User: The target is a DksA C4-type domain-containing protein from unclassified Pedobacter, and the binder is a nanobody, each numbered sequentially along the chain shown.
Target sequence: MQNLTIQELFDNFERLNKEVDVIEKEISEIEFDDHSTKEFITADQAEQYLQDAAAFELRQNELEKLKQQVIEVADILSDKLCRVNTKVKLIDKDDNCEVLVYCSEGSIIVEDCKSEEKEIIVE
Starting nanobody sequence: QVQLVESGGGLVQAGGSLRLSCAASGFRISFVVMYWYRQAPGKEREWVAAINNIRFETEYADSVKGRFTISRDNAKNTVYLQMNSLKPEDTAVYYCYVYLREEYWGQGTQVTVSA

Co-folded model of the target and the binder:
Amino acid sequence: MQNLTIQELFDNFERLNKEVDVIEKEISEIEFDDHSTKEFITADQAEQYLQDAAAFELRQNELEKLKQQVIEVADILSDKLCRVNTKVKLIDKDDNCEVLVYCSEGSIIVEDCKSEEKEIIVE
Amino acid sequence: QVQLVESGGGLVQAGGSLRLSCAASGFRISFVVMYWYRQAPGKEREWVAAINNIRFETEYADSVKGRFTISRDNAKNTVYLQMNSLKPEDTAVYYCYVYLREEYWGQGTQVTVSA
């Protein structure tokens, strides 16, 4: 990770954050039938609840691992950007545009290069 | 150009809920810390909540812990403040705030909680 360029770290940060967003959305859409207010449930309902709970726990664990990877990439990227102490022009591959990226008081700032319109790029 | 636009304020009875939004433009929220502040009439502006989007950490003022939740949606470049169990003392103008080499404040959105 320390051997990655600023551009590669930026690409990884964006990719990992999108993975976090996907899993967070999936977790938010998991609906448990909360049986805690019911006097009883069927055996089939109990088995389904246990399966859903196990799946939910696995996704929560996956989410936490991804968040840790994001933090690791961000720490390295921030350190490099703060040492350069100026705006670095990078490519945002998702939007096919240029961005200015820099450190400000421990935060990473991403600005569009004053473009109010994005070019459409066919690859 | 950095801009913060709050919305979602209104009038609600005590015990009710509101969800505030802060739409950001000119920068990406996924790399910064975002804040909510509020100002009641005749009082100083006070901090309410913060979200550190890099470290996935949230912090709250003691007066709102357990009732308010700050969150974000990176795809919409928007930060939210879910306010539950609202009290008359929560009545204020709520502001979104970020520091990017200088301070940026939104226009504010009024929240009024009636007894």
Structures and binding effects here are all computed, with a model scoring each interface, and none of them is measured. The first mutant carries two substitutions, R28I in CDR1 and F56T in CDR2. How does it compare with the starting design?

Model: It is predicted to bind far worse, so the starting design remains the working design. There, the binder's R28 forms salt bridges with four target acids, E14, D92, D95 and D112, and also pairs backbone to backbone with V110. F56 lies against the target's K67, V70 and I71. For the mutant, the model finds no placement it trusts, so its new contacts can't be read. A likely reason is that isoleucine brings no charge to the acids and threonine is smaller and more polar than phenylalanine. The two changes come together, so the loss can't be divided between them.

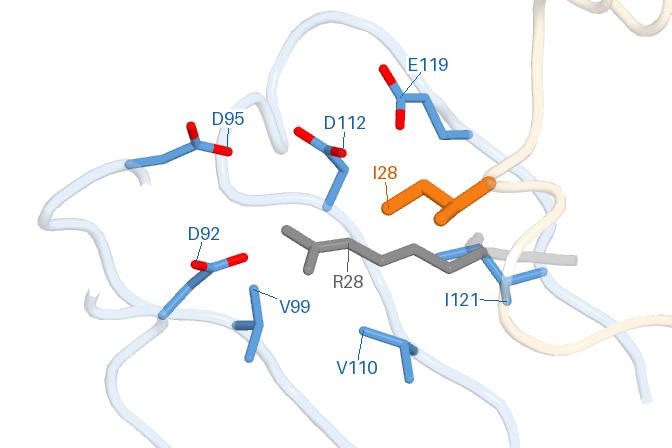
R28I, with the old side chain in gray, the new one in orange and the target's D92, D95, V99, V110, D112, E119 and I121 in blue. Here and below, any dashes link polar atoms that lie close in one sampled model; the discussion ignores those that don't recur across predictions.

User: Next, from the same starting design, V33I in CDR1 and R101E in CDR3. What happens?

Model: Predicted affinity stays about the same, and the working design keeps V33 and R101. V33 has no steady contact with the target, and neither does I33. R101 rests on the target's Y102 but sits close to K87, which is also positive. E101 keeps the contact with Y102, and its backbone hydrogen-bonds to S104. Removing two neighboring like charges might be expected to help, yet no gain shows in this pair.

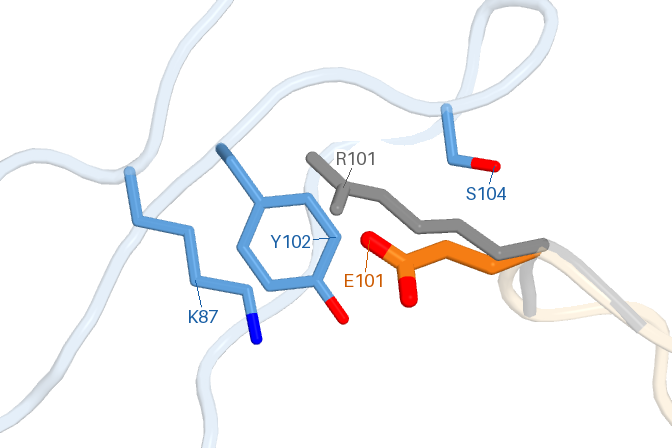
R101E beside the target's K87, Y102 and S104.

User: Now R101E returns with a different partner, Y99R, also in CDR3. Does the prediction move?

Model: Yes, predicted affinity increases, and both substitutions enter the working design. Y99 hydrogen-bonds to the target's E105 and packs against it, whereas R99 forms a salt bridge with that same residue. E101 still rests on Y102, and the positive charge near K87 is gone. Opposite charges at E105 probably contribute. Still, Y99R isn't tested alone, so the gain belongs to the pair.

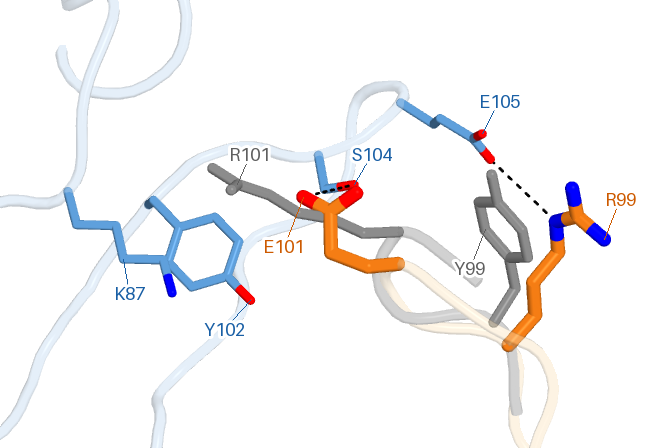
Y99R and R101E beside the target's K87, Y102, S104 and E105.

User: With R99 and E101 in place, the next mutant adds F31Y in CDR1 and N53V in CDR2. What does the model say?

Model: The modelled interaction gets stronger, and both changes are kept. F31 sits among the target's F10, F13, I108 and V110. Y31 keeps all four contacts and adds E14, which it both touches and hydrogen-bonds. Tyrosine plausibly suits this spot because it is aromatic like phenylalanine but also carries a polar hydroxyl. Position 53 has no steady contact before or after. Elsewhere, the binder's I54 now packs on F13 and A74, and E101 hydrogen-bonds to Y102, while R28 loses its salt bridge with D95. No mutant separates F31Y from N53V, so the credit stays shared.

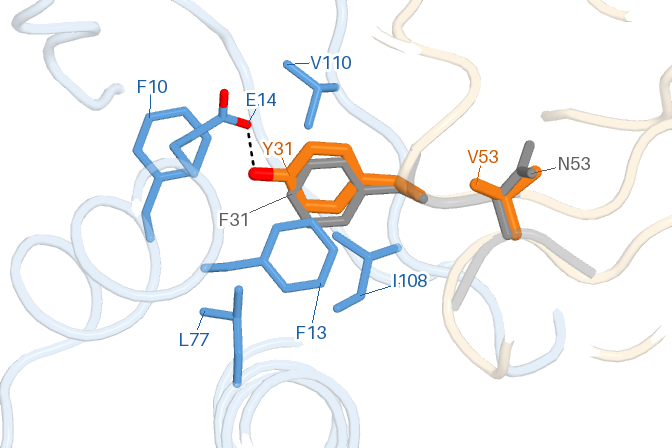
F31Y and N53V, with the target's F10, F13, E14, L77, I108 and V110.

User: Right beside Y31 is V32. What does V32Y do on its own?

Model: It is predicted to bind far worse, and V32 stays. Valine only grazes the target's I108. Y32 looks busier, since it packs on I109 and its side chain hydrogen-bonds to the backbone of V110. Its neighbors pay for that: R28 loses its packing on V110 and its salt bridge with D112, and Y31 loses I108. The likely reason is size, with a bulky tyrosine disturbing the residues around it. New contacts at one position don't guarantee a better interface.

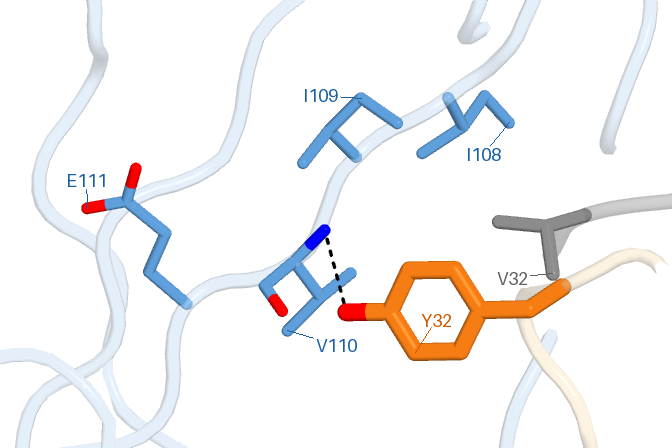
V32Y, with the target's I108, I109, V110 and E111.

User: The next mutant pairs F27Y in CDR1 with R99Q in CDR3. Where does it land?

Model: Level with the working design, by prediction, so F27 and R99 both stay. F27 makes only light contact with the target's V110 and D112, and Y27 does the same. The change at 99 looks larger: R99 has its salt bridge with E105, while the uncharged Q99 has no steady contact at all. Losing that salt bridge costs nothing visible in this pair, which suggests that it contributes modestly, though a small benefit from F27Y could be hiding a small loss.

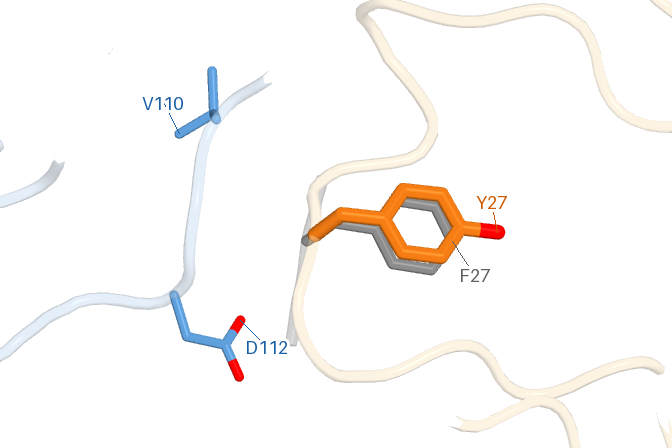
F27Y beside the target's V110 and D112.

User: What about a very small change in CDR2, I54V alone?

Model: Predicted affinity is higher, and V54 joins the working design. The contacts don't explain why. I54 packs on the target's F13 and A74, while the slightly smaller V54 only brushes V70, I71 and A74. By contact alone this would look like a step back, so the improvement is best taken as a prediction without a clear cause.

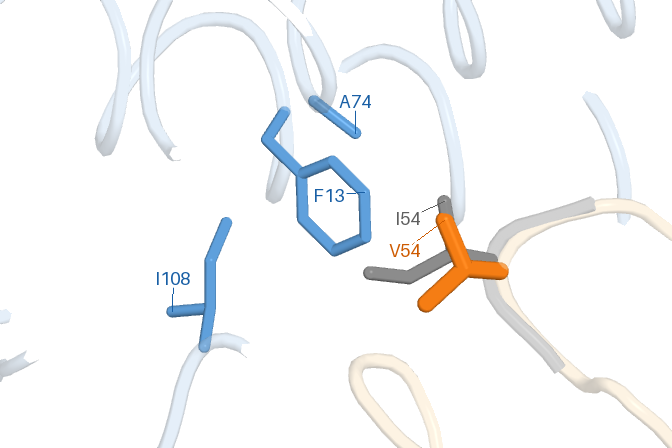
I54V, with the target's F13, A74 and I108.

User: Now a mutant with Y31R in CDR1 and F56G in CDR2. How does it fare?

Model: The modelled interaction gets much weaker, and neither substitution is kept. In the working design, Y31 touches the target's F10, F13, I108 and V110 and hydrogen-bonds to E14. F56 packs on V20, K67, V70 and I71. The mutant gives no trustworthy pose, so its contacts are unknown. Glycine has no side chain to fill F56's place, and arginine swaps an aromatic ring for a charged chain. Either could plausibly hurt, and this pair can't say which does.

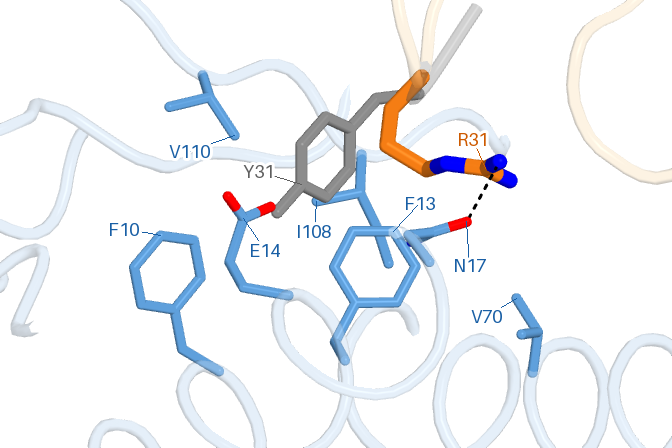
Y31R, with the target's F10, F13, E14, N17, V70, I108 and V110.

User: F56L keeps a greasy side chain at that CDR2 position, and here it comes with R28S in CDR1. Is that any different?

Model: Not in outcome: this mutant, too, is predicted to bind far worse, and the working design is unchanged. R28 has salt bridges with the target's E14 and D92 and packs on V110. Serine is short and uncharged, so it can't replace those salt bridges. Leucine is hydrophobic but lacks the aromatic ring of F56. Again the model settles on no reliable pose, and the two effects remain tangled.

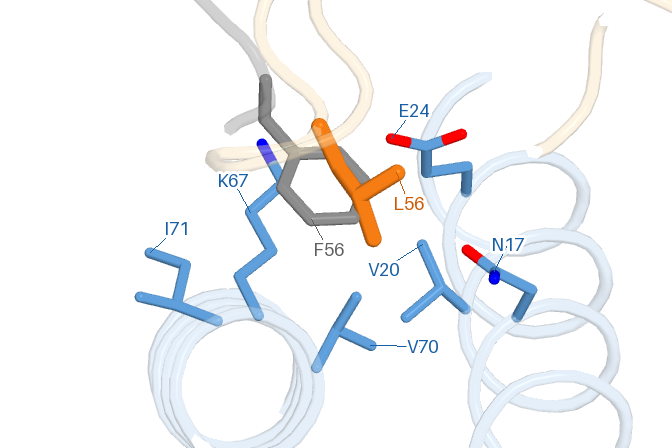
F56L, with the target's N17, V20, E24, K67, V70 and I71.

User: Y31R now appears alone. What does it show?

Model: Predicted affinity decreases sharply, and this time one substitution carries the whole effect. Y31 stays. R31 does find a partner, forming a salt bridge with the target's E14 while packing on F13, E14 and V110. It loses F10 and I108, however. The binder's N74 also gains a hydrogen bond to D21, without rescuing the prediction. The probable lesson is that one salt bridge doesn't make up for an aromatic side chain on a largely hydrophobic surface.

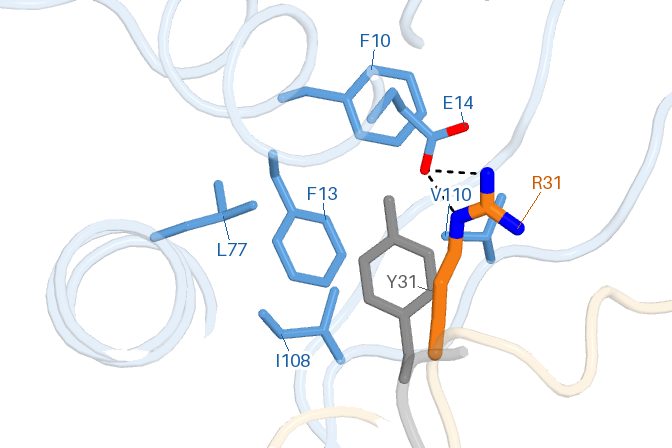
Y31R as a single substitution, with the target's F10, F13, E14, L77, I108 and V110.

User: And Y31R combined with R55V in CDR2?

Model: Predicted affinity is again far lower than for the working design, which keeps Y31 and R55. Here R31 packs on the target's F13 and N17 and hydrogen-bonds to N17. R55 has a salt bridge with D75, and the uncharged V55 has no steady contact. The binder gains a backbone hydrogen bond from G26 to D112, and N74 now packs on and hydrogen-bonds to D21. Since Y31R alone already gives a large predicted loss, this mutant says little about R55V.

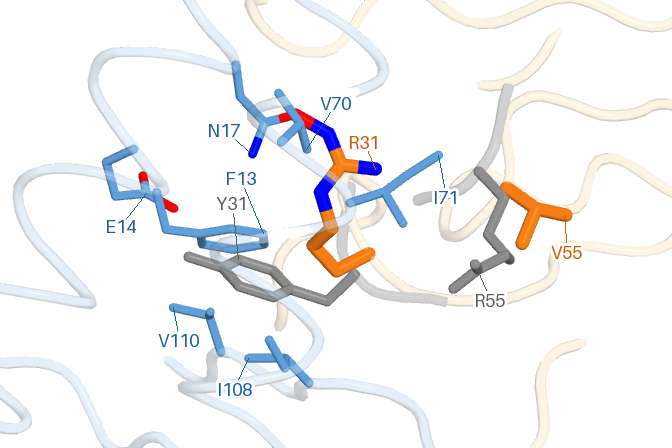
Y31R and R55V, with the target's F13, E14, N17, V70, I71, I108 and V110.

User: Position 31 gets another aromatic residue next, Y31W, together with F27L, both in CDR1. What is the result?

Model: Predicted affinity is about unchanged, so the working design stands. W31 packs on the target's F13, A74, L77 and I108, giving up F10, V110 and the hydrogen bond to E14. L27 grazes V110, just as F27 does. Further off, S30 picks up F13, E101 shifts from Y102 to S104, and R99 loses its salt bridge with E105. Tryptophan's large aromatic surface probably offsets what tyrosine gives up, although F27L is also present.

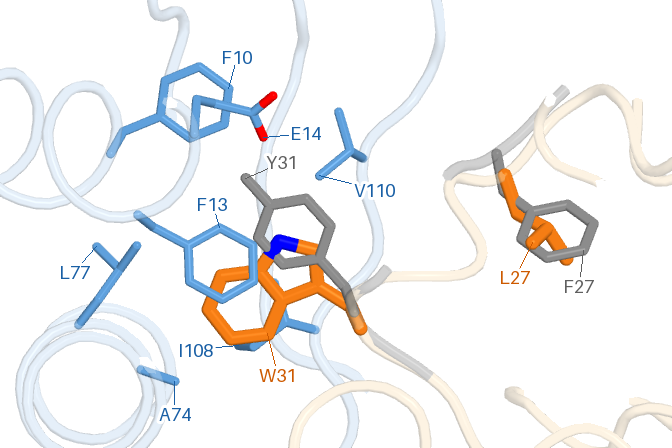
F27L and Y31W, with the target's F10, F13, E14, A74, L77, I108 and V110.

User: What if the same position takes a negative charge, Y31E alone?

Model: It is predicted to bind far worse, and Y31 is retained. No dependable pose emerges, so there are no new contacts to compare. Glutamate has no aromatic ring to offer the target's F10, F13, I108 and V110, and it would bring a negative charge towards E14, which is itself negative. Both are plausible reasons for the loss.

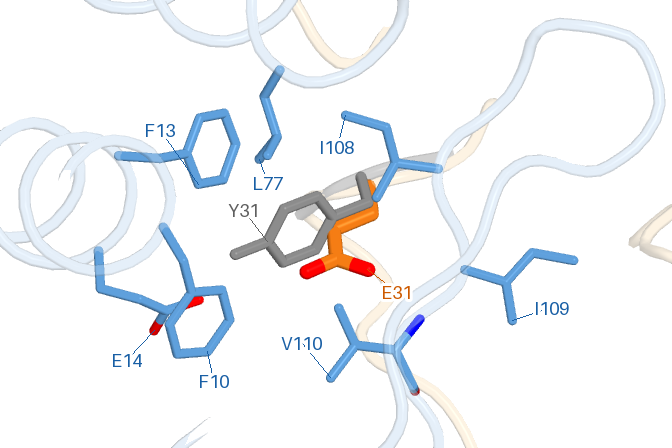
Y31E laid onto the earlier design's pose, with the target's F10, F13, E14, L77, I108, I109 and V110.

User: Back to CDR2, with R55Y alone. Does it matter?

Model: Hardly, according to the model: the predicted interaction is about as strong as before, and R55 stays. R55 makes a salt bridge with the target's D75. Y55 gives that up but hydrogen-bonds to D75 and packs on I71. One polar link plus some hydrophobic contact seems to be a fair exchange for the charge pair.

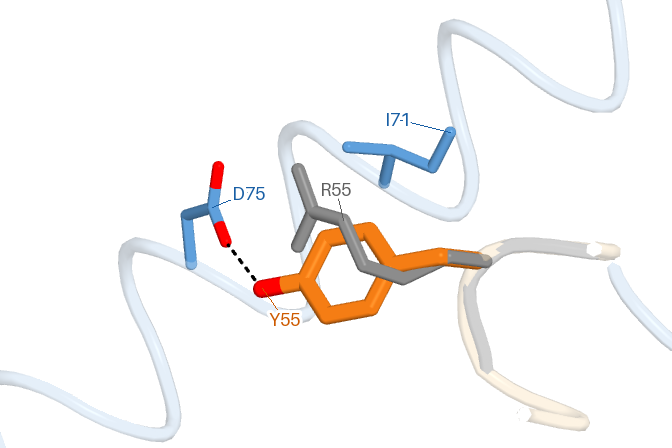
R55Y beside the target's I71 and D75.

User: The next mutant changes both neighbors in CDR2, R55F and F56A, which moves the phenylalanine over by one position. Does that work?

Model: No, the modelled interaction becomes far weaker, and R55 and F56 are kept. F55 does reach the target's K67, V70 and I71, much of the patch that F56 covers, but the small A56 has no steady contact and the salt bridge with D75 is gone. The whole pose shifts as well. Y31 loses F10 and I108 and gains N17, F27 packs on E111, and G26 makes a backbone hydrogen bond with D112. Having an aromatic ring on the patch is evidently not enough if the rest of the interface moves, though the pair doesn't show which change drives the shift.

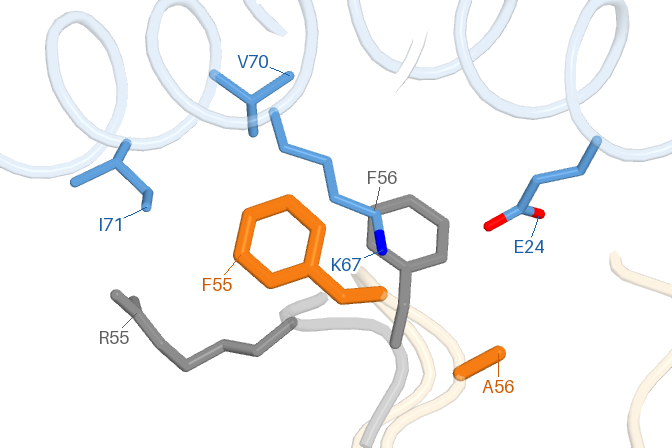
R55F and F56A, with the old binder laid onto the new pose and the target's E24, K67, V70 and I71 drawn.

User: Then R28E in CDR1 with R55N in CDR2. What does the model predict?

Model: Much lower affinity, so both arginines stay in the working design. R28 pairs with the target's E14 and D92, and E28 would set a negative charge against those acids. N55 lacks the charge that R55 offers D75. The model reaches no confident pose. Charge reversal at 28 is a likely contributor, but R55N is there too.

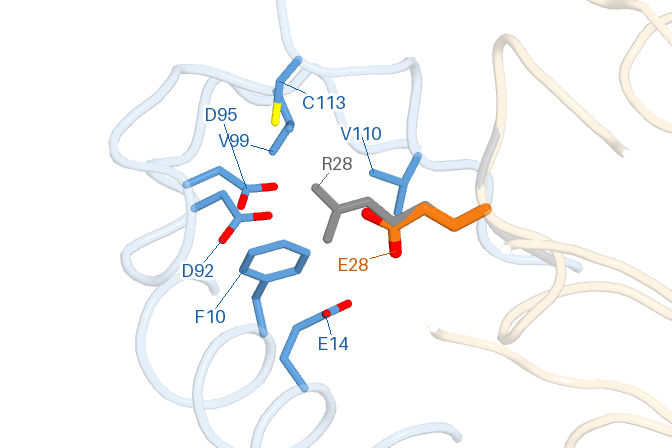
R28E laid onto the earlier design's pose, with the target's E14, F10, D92, D95, V99, V110 and C113.

User: Which design is best overall?

Model: The working design after I54V. It differs from the start by F31Y, N53V, I54V, Y99R and R101E, and is predicted to bind far better.
Final nanobody sequence: QVQLVESGGGLVQAGGSLRLSCAASGFRISYVVMYWYRQAPGKEREWVAAINVVRFETEYADSVKGRFTISRDNAKNTVYLQMNSLKPEDTAVYYCYVRLEEEYWGQGTQVTVSA

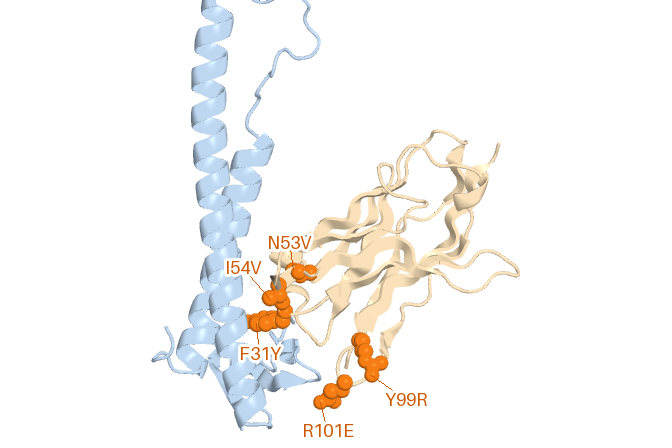
The whole final complex, with the target in pale blue, the binder in pale orange and the side chains that differ from the start as orange spheres.

User: So what does this target want from a binder?

Model: The predictions favor a few anchors of distinct character. At 31, they favor an aromatic side chain against the target's F10, F13 and I108. Tyrosine serves well, tryptophan holds level alongside F27L, and arginine or glutamate alone brings a large predicted loss.

At 28, keep a positive charge facing the acids E14 and D92. Isoleucine, serine and glutamate all appear in mutants predicted to be far worse, though always with a second substitution. At 56, keep phenylalanine on V20, K67, V70 and I71. Threonine, glycine, leucine and alanine all sit in losing pairs, so the case is consistent but not isolated.

Position 55 is more flexible: arginine or tyrosine can engage D75. At 32, avoid the bulk of tyrosine. At 54, valine is predicted to do better than isoleucine, for reasons the contacts don't reveal.

In CDR3, R99 facing E105 and E101 on Y102 arrive together with a gain, but neither is proven essential, as the pair with R99Q holds level. L100 on I109, and the framework's R72 with D21 and E24, also belong to the modelled interface but are never varied. Above all, judge a substitution by what happens to its neighbors as well as by the contacts it adds.